The target was a transcriptional regulator from Bradyrhizobium, possibly a single domain of it.

Target sequence: MRYEKQTFVEKARLAWGTPAPDWIQVLAEEADRVTATRAAKNIGYSAAVLSHVFANNYKGDLGAVEQKVRGALLGVKVMCPVYGEIGRDQCLDLQKNGPPFSSEASGRCYRSCRGIGGIPKCPNSRIPDGAR

Starting antibody Fv, with its heavy (H:) and light (L:) chains each numbered sequentially: VH: DVQLQESGPSLVKPSQTLSLTCSVTGDSITSNYWSWIRKFPGNRLEYMGYVSASGYTYYNPSLKSRISITRDTSKNQYYLDLNSVTTEDTATYYCANNAKDYWGQGTLVTVSA VL: DIVLTQSPATLSVTPGNSVSLSCRASQSVNKYLHWYQQKSHESPRLLIKFASTRVSGIPSRFSGSGSGTDFTLSINSVETEDFGMYFCQQGETAPITFGGGTKLEIK

Modelled complex:
């Protein structure tokens, strides 16, 4: 019996074609380096989500996973109208927040991400128009 | 099943912009990445670039600032714009999904005065 | 960019005979070398990925071998439907590059 485990990079390249997209490659390398569980936690997901992503079979919002990886592992920053320059992963986390707000700034961020309360919708938002 | 179909002009004049559309059916363009690949006369293949699930793009450095890949998620389409074309850009252009080995039928674009 | 050199440029074979197609990389691509078939007026079709892994649905007469810089696609007992172009492609280093192709034609 063969006991050698296929690396996450090998799994991802098998499922994603060649070469795998850069963010898939980077996520797989991180999972190989520290474990899938720890890599998933670092980007705010579960090991199960990473398993589906590496198999190219994730049924959730793949673009959201990509953006978390680009922020957390590739250093991508965005300009938040409320908080200034922040990581793209931090931006996505802020979009999940809702009432009650812990600060006046968090309330402004909530309205900005949604384009409500007389505030133009932030171009960095992934929240669909009309979602409240 | 997933289908990819290229559309656009078959003839473009030098110095103009070559513009193509890929229409995708059977899958969402937000669920994977999507590429443009071209084949020159003489059977040389060149990978041009892709647009990712989140809208991020990768371009082959050989095409530098001449290439733009965009998408319209509401139409489930993605696009190629190649600026400042010359006769050397004459090729068959394919839209493709590398991960799934999906290819369009290809469209021949001739760059000629 | 990694240059892939395919040889021969044209390979003439009588159906039923076996052939080998060569792909040589300008630097190591490890096992990240893939083989495509393209018949006249068709889109490319992936045959072999990761040097030696046959894609589901590809006949067993196709096989791949090699690693590093030297790779071979073998076709045992060539059938008339196998004639066309064969390309190798490396996926180790961006940008993706392809070989110049080998034309497999009837002798």
């Amino acid at each position: 019996m063969r006991y050698e485990k296929q690396t996450f990079v090998e799994k991802a390249r098998l499922a994603w074609g060649t070469p795998a997209p850069d963010w898939i490659q980077v996520l797989a390398e991180e999972a190989d380096r520290v474990t899938a569980t720890r890599a998933a936690k670092n980007i705010g997901y579960s090991a199960a989500v990473l398993s589906h992503v590496f198999a190219n079979n994730y049924k959730g919002d793949l673009g959201a996973v990509e953006q978390k990886v680009r922020g957390a592992l590739l250093g991508v920053k965005v300009m938040c109208p409320v908080y200034g320059e922040i990581g793209r992963d931090q931006c996505l986390d802020l979009q999940k927040n809702g009432p009650p707000f812990s600060s006046e700034a968090s309330g402004r961020c909530y309205r900005s991400c949604r384009g409500i309360g007389g505030i133009p919708k932030c171009p960095n938002s992934r929240i669909p128009d009309g979602a409240r | 099943d997933v289908q990819l179909q290229e559309s656009g002009p078959s003839l473009v004049k030098p110095s103009q912009t070559l513009s193509l559309t890929c229409s995708v059916t059977g899958d969402s363009i937000t669920s994977n990445y999507w590429s443009w690949i071209r084949k020159f006369p003489g059977n040389r293949l060149e990978y041009m670039g892709y647009v990712s699930a989140s809208g991020y793009t990768y371009y082959n450095p050989s095409l530098k600032s001449r290439i733009s890949i965009t998408r319209d998620t509401s139409k489930n389409q993605y696009y190629l714009d190649l600026n400042s074309v010359t006769t050397e850009d004459t090729a068959t252009y394919y839209c493709a999904n590398n991960a799934k080995d999906y290819w369009g039928q290809g469209t021949l674009v001739t760059v000629s005065a | 960019d990694i240059v892939l050199t395919q040889s021969p440029a044209t390979l003439s074979v009588t159906p039923g005979n076996s052939v080998s197609l060569s792909c040589r990389a300008s630097q190591s691509v490890n096992k990240y070398l893939h083989w495509y078939q393209q018949k006249s007026h068709e889109s490319p079709r992936l045959l072999i990925k990761f040097a030696s892994t046959r894609v589901s649905g590809i006949p067993s007469r196709f096989s791949g071998s090699g690693s590093g810089t030297d790779f071979t696609l073998s076709i045992n007992s060539v059938e008339t439907e196998d004639f066309g172009m064969y390309f190798c492609q490396q996926g180790e280093t961006a940008p993706i590059t392809f070989g110049g192709g080998t034309k497999l034609e009837i002798k």

All structures and binding outcomes described here were computed, not measured.

The first candidate had aspartate in place of L:Thr53, a CDR-L2 residue that made no lasting contact with the target. This change was predicted to be deleterious, and the starting design remained the parent, the best design so far and the basis for the next candidate. The aspartate did not reach the target either, so the contacts offered no explanation.

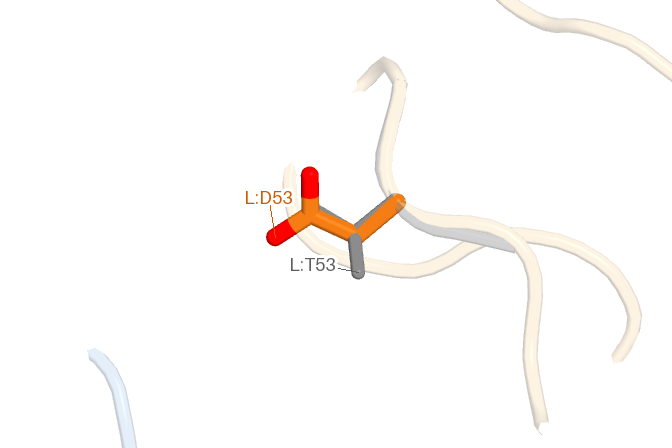
Aspartate in place of L:Thr53, with the old binder overlaid on the new pose and no target residue near enough to draw; close-ups show old side chains in gray, new ones in orange and target residues in blue. Here and below, any dashes link polar atoms that lie close in one sampled model; the text follows the consensus of the predictions, so the two can differ.

The second candidate combined lysine in place of H:Ser52 with proline in place of L:Tyr32. The serine, in CDR-H2, had hydrogen-bonded to target Glu66, and the tyrosine, in CDR-L1, had rested against target Arg13. The pair was predicted to destabilize the complex severely and was dropped. No reliable binding pose emerged. Lysine could in principle pair with glutamate, but it may have been too long for a site that suited a short hydroxyl. Proline removed the aromatic surface beside Arg13 and may have distorted its loop. Either change could have been responsible.

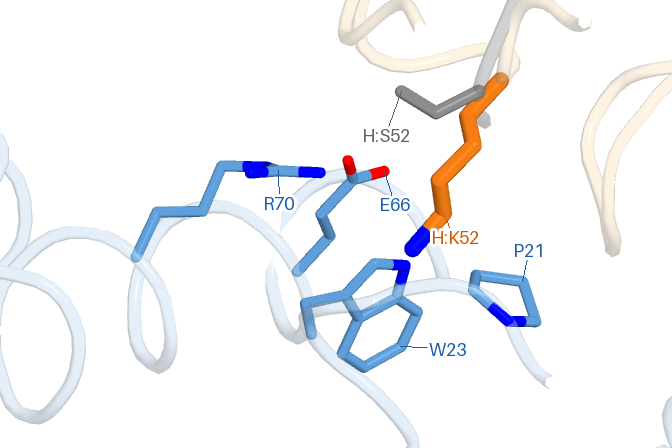
Lysine in place of H:Ser52, overlaid on the earlier design's pose, with target Pro21, Trp23, Glu66 and Arg70.

Next came proline in place of H:Tyr50, which lay at the start of CDR-H2 and only grazed target Pro21 and Asp22. The change was computed to be highly unfavorable and was not kept. The antibody could no longer be placed on the target with confidence. Losing such light contacts seemed too small a cause. More likely, proline, with its restricted backbone and missing amide hydrogen, disturbed the strand leading into the loop.

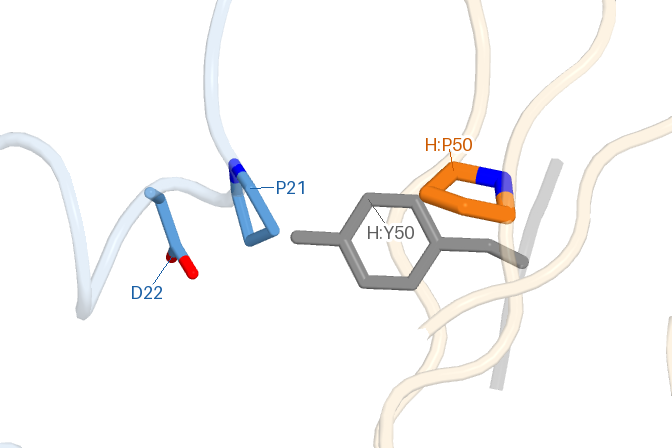
Proline in place of H:Tyr50, with target Pro21 and Asp22.

The fourth candidate carried histidine in place of H:Tyr56 and isoleucine in place of L:Gly91. The CDR-H2 tyrosine had lain against target Arg70, while the backbone of the CDR-L3 glycine had hydrogen-bonded to target Arg13. Together they were predicted to be very harmful, and the parent stood. The pose was too uncertain for contacts to be assigned. Histidine offers an arginine less aromatic surface than tyrosine does, and a branched side chain could have crowded a spot where there had been none, but the two effects could not be separated.

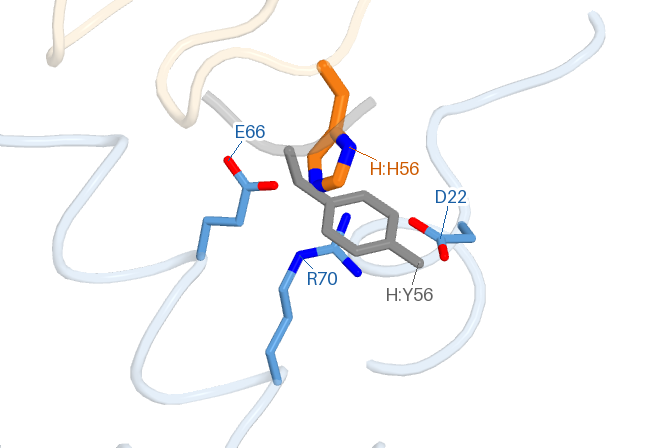
Histidine in place of H:Tyr56, with target Asp22, Glu66 and Arg70.

Leucine in place of H:Ala53 followed. This CDR-H2 alanine had touched target Leu62 and hydrogen-bonded through its backbone to target Glu66. The change was predicted to be strongly deleterious and was discarded. No dependable pose was found. Although leucine matched the hydrophobic character of Leu62, its bulk probably kept the loop from sitting close enough to the helix to maintain the backbone bond.

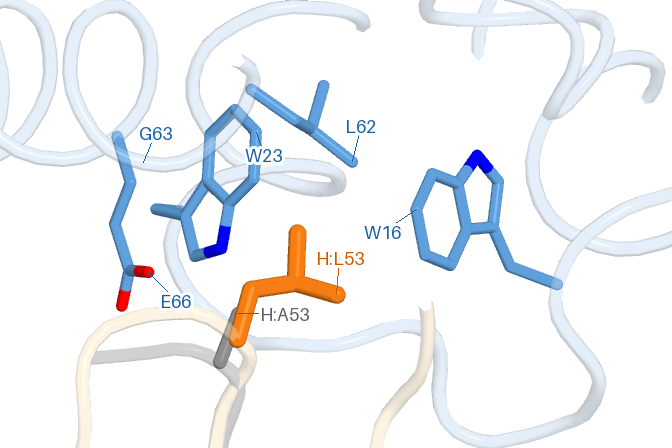
Leucine in place of H:Ala53, with target Trp16, Trp23, Leu62, Gly63 and Glu66.

The sixth candidate had threonine in place of H:Ser54. The serine had nestled against target Gly63, Glu66 and Gln67, bonding to Glu66 through both its backbone and its hydroxyl. The predicted effect was a large destabilization of the complex, so serine stayed. Here too the pose could not be trusted. Threonine keeps the hydroxyl but adds a methyl branch, which suggested that the fit against this helix left almost no spare room.

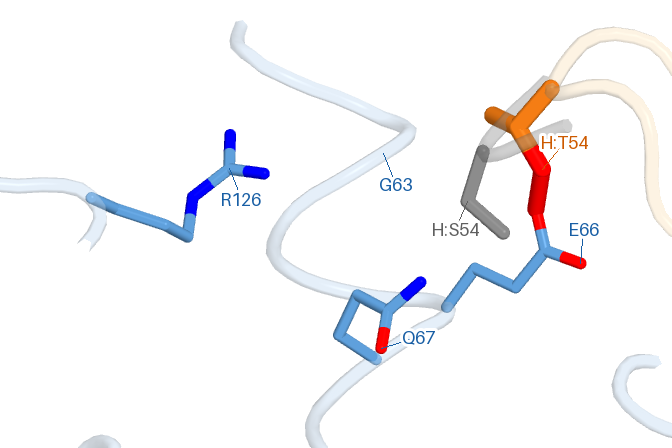
Threonine in place of H:Ser54, with target Gly63, Glu66, Gln67 and Arg126.

The seventh candidate paired aspartate in place of L:Thr53 with tyrosine in place of L:Ala94, in CDR-L3. Neither original residue had been in regular contact with the target. The combination was predicted to be beneficial, and it became the parent with both changes. L:Tyr94 lay against target Pro19 and hydrogen-bonded to its backbone. L:Asp53 still touched nothing, and the framework residue L:Lys49 no longer rested on target Leu14. Since the aspartate alone had been predicted to be deleterious, the tyrosine was the likely source of the gain. Its ring suited the flat, nonpolar face of a proline, and its hydroxyl could reach the exposed backbone of the target loop.

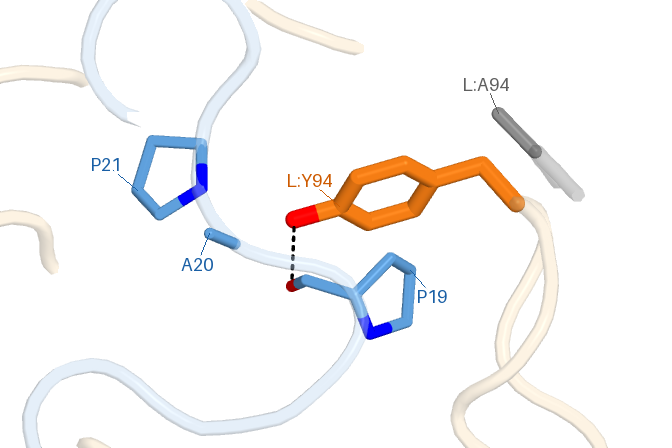
Tyrosine in place of L:Ala94, with target Pro19, Ala20 and Pro21.

The eighth candidate had lysine in place of H:Ala53 and leucine in place of H:Ala99. The former alanine had contacted target Leu62 and Glu66, and the latter, in CDR-H3, had sat against target Trp16. These changes were computed to be very unfavorable, and neither was carried forward. H:Lys53 touched Trp16 and Leu62 and hydrogen-bonded to target Asn56, while H:Leu99 still met Trp16. However, the pose shifted and the backbone bond from position 53 to Glu66 disappeared. H:Asn32 lost its bond to Asn56, H:Tyr33 its bond to the Trp16 backbone, and H:Ser54 its contact with target Gly63. A new salt bridge and backbone bond from L:Glu92 to target Arg13 did not compensate. The added bulk probably displaced the heavy chain, in keeping with the earlier leucine at H:53, though H:Leu99 may have contributed.

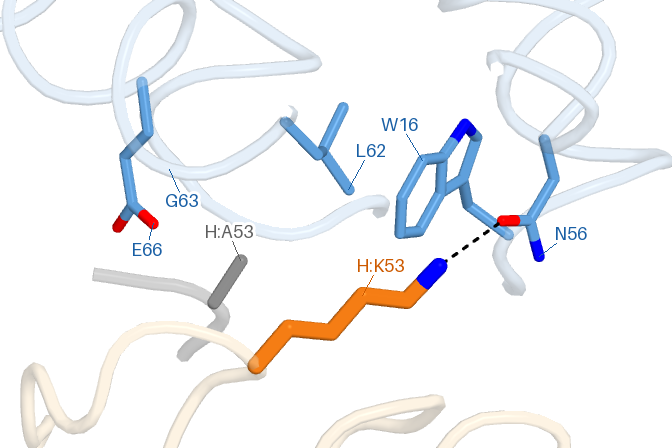
Lysine in place of H:Ala53, with target Trp16, Asn56, Leu62, Gly63 and Glu66.

Glutamine in place of L:Glu92 came next. The CDR-L3 glutamate had only brushed target Arg13 and Pro19. This change was predicted to be harmful, and the parent was retained. The glutamine did form a backbone hydrogen bond to Arg13, but it removed a negative charge near that arginine. That attraction may have mattered even without a stable salt bridge.

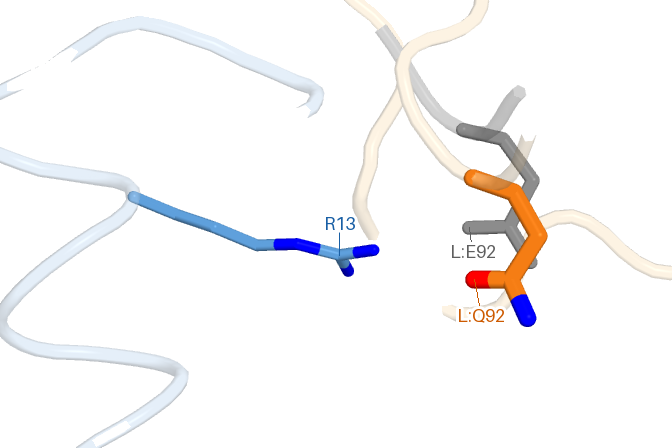
Glutamine in place of L:Glu92, with target Arg13.

The tenth candidate combined tyrosine in place of L:Asn30 with valine in place of L:Ile96. The CDR-L1 asparagine had had no persistent target contact, and the CDR-L3 isoleucine had leaned on target Pro19. The pair was predicted to stabilize the complex, and both changes passed into the new parent. L:Tyr30 stayed clear of the target, and L:Val96 kept the Pro19 contact. The smaller valine may have eased the fit around the proline, but the contacts did not explain the gain, and neither change was tried alone.

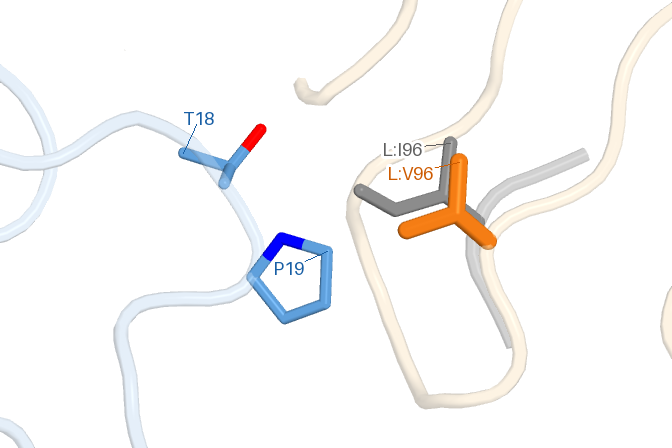
Valine in place of L:Ile96, with target Thr18 and Pro19.

The eleventh candidate had arginine in place of H:Asn98, a CDR-H3 residue that had not engaged the target consistently. The change was predicted to be helpful, and this candidate became the parent. H:Arg98 hydrogen-bonded to the backbone of target Thr18 and Pro19. L:Tyr94 also extended its reach, touching target Ala20 and bonding to its backbone. Arginine's length and multiple donor groups probably let it satisfy carbonyls that asparagine could not reach, seating the target loop more firmly between the two chains.

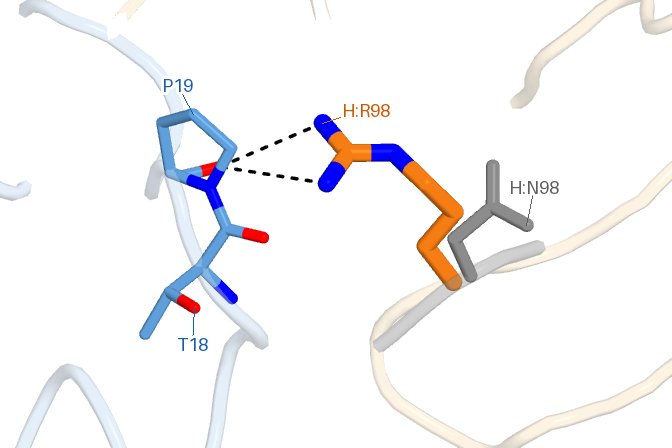
Arginine in place of H:Asn98, with target Thr18 and Pro19.

Histidine in place of H:Arg98 was then tried with lysine in place of L:Tyr94. The arginine had bonded to the backbone of target Thr18 and Pro19, and the tyrosine had both covered and bonded to target Pro19 and Ala20. The candidate was predicted to be strongly deleterious and was set aside. H:His98 kept only the bond to Thr18, and L:Lys94 touched Pro19 without hydrogen bonding. A salt bridge between L:Lys31 and target Glu10, present in the starting design, reappeared but did not offset this. Both changes apparently loosened the hold on the same loop, and their shares were unknown.

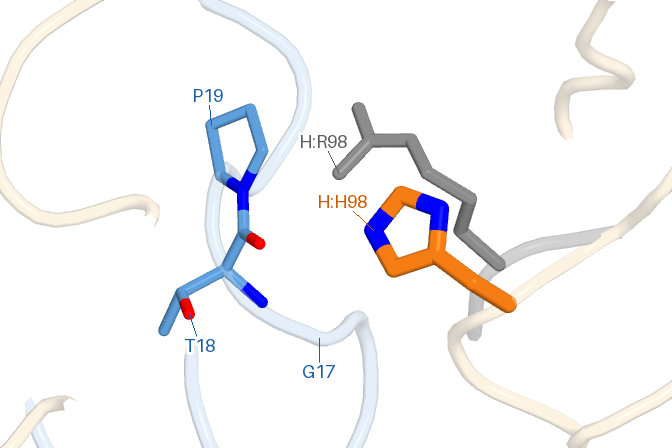
Histidine in place of H:Arg98, with target Gly17, Thr18 and Pro19.

The thirteenth candidate had histidine in place of H:Arg98 and methionine in place of L:Phe50. The arginine had held the backbone of target Thr18 and Pro19, while the CDR-L2 phenylalanine had lain across target Leu14 and Thr18. This pairing was computed to be highly unfavorable, leaving the parent unchanged. H:His98 now merely skimmed Thr18, whereas L:Met50 preserved the phenylalanine's contacts and added target Arg13. The lost backbone bonds were the likelier cause, although histidine was never tested alone.

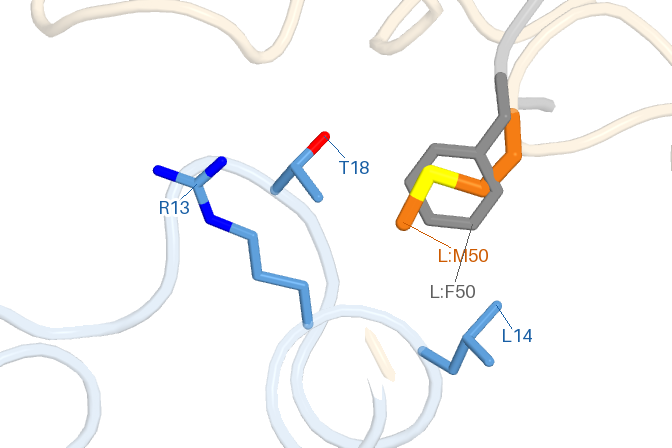
Methionine in place of L:Phe50, with target Arg13, Leu14 and Thr18.

The fourteenth candidate had serine in place of L:Phe50, the ring that covered target Leu14 and Thr18. The change was predicted to be about neutral, and the parent was kept. Serine made no sustained contact with the target, so the ring apparently contributed little overall despite its visible contacts. This also pointed toward H:His98 as the main problem in the previous candidate.

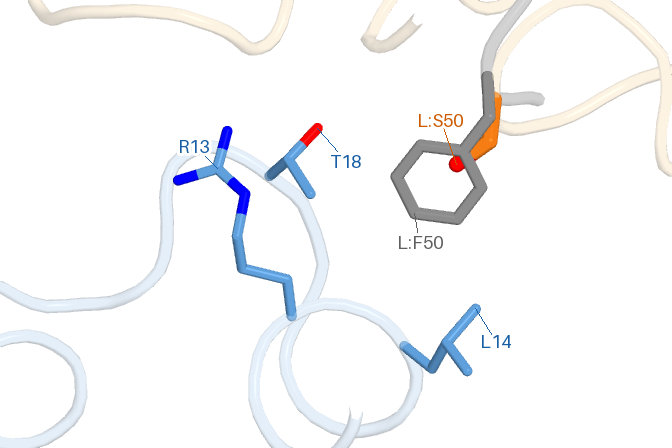
Serine in place of L:Phe50, with target Arg13, Leu14 and Thr18.

The best design was the eleventh candidate, which carried H:Arg98, L:Tyr30, L:Asp53, L:Tyr94 and L:Val96. Relative to the starting antibody, it was predicted to stabilize the complex greatly, and its interface was modelled with confidence.

Final sequences: VH: DVQLQESGPSLVKPSQTLSLTCSVTGDSITSNYWSWIRKFPGNRLEYMGYVSASGYTYYNPSLKSRISITRDTSKNQYYLDLNSVTTEDTATYYCANRAKDYWGQGTLVTVSA VL: DIVLTQSPATLSVTPGNSVSLSCRASQSVYKYLHWYQQKSHESPRLLIKFASDRVSGIPSRFSGSGSGTDFTLSINSVETEDFGMYFCQQGETYPVTFGGGTKLEIK

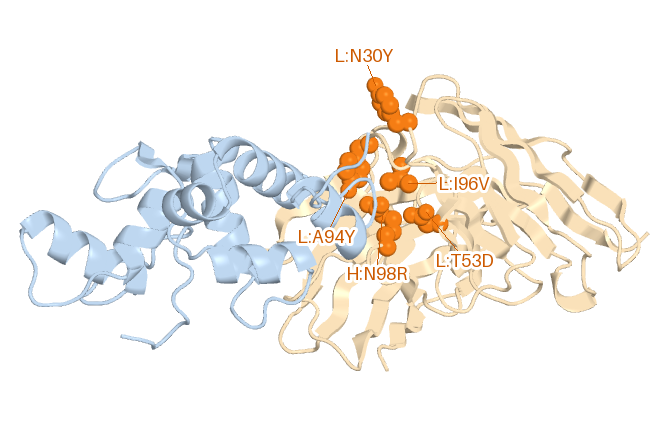
The final complex, with the target in pale blue, the binder in pale orange and the side chains that differ from the start as orange spheres.

Overall, the predictions favored a binder that gripped the target loop from Thr18 to Pro21 with both chains. That called for a long hydrogen-bond donor at H:98, with arginine the best tried, and a ring bearing a hydroxyl at L:94. A modest hydrophobic side chain at L:96 met Pro19, and the polar L:His34 and L:Gln89, which were never varied, bonded to Thr18.

Against the target helix bearing Leu62 and Glu66, the predictions favored small residues: H:Ser52, H:Ala53 and H:Ser54, all bonded to Glu66. Aromatic side chains completed the interface, with H:Tyr33 on target Trp16 and Pro21, H:Tyr56 on Arg70 and L:Tyr32 on Arg13, though none was tested in isolation. L:Phe50 appeared dispensable, and L:Asp53 was probably just a passenger. The predictions argued against added bulk at H:53 or H:54, proline at H:50, loss of the negative charge at L:92, and changes that gave up hydrogen bonds to the backbone of the target loop.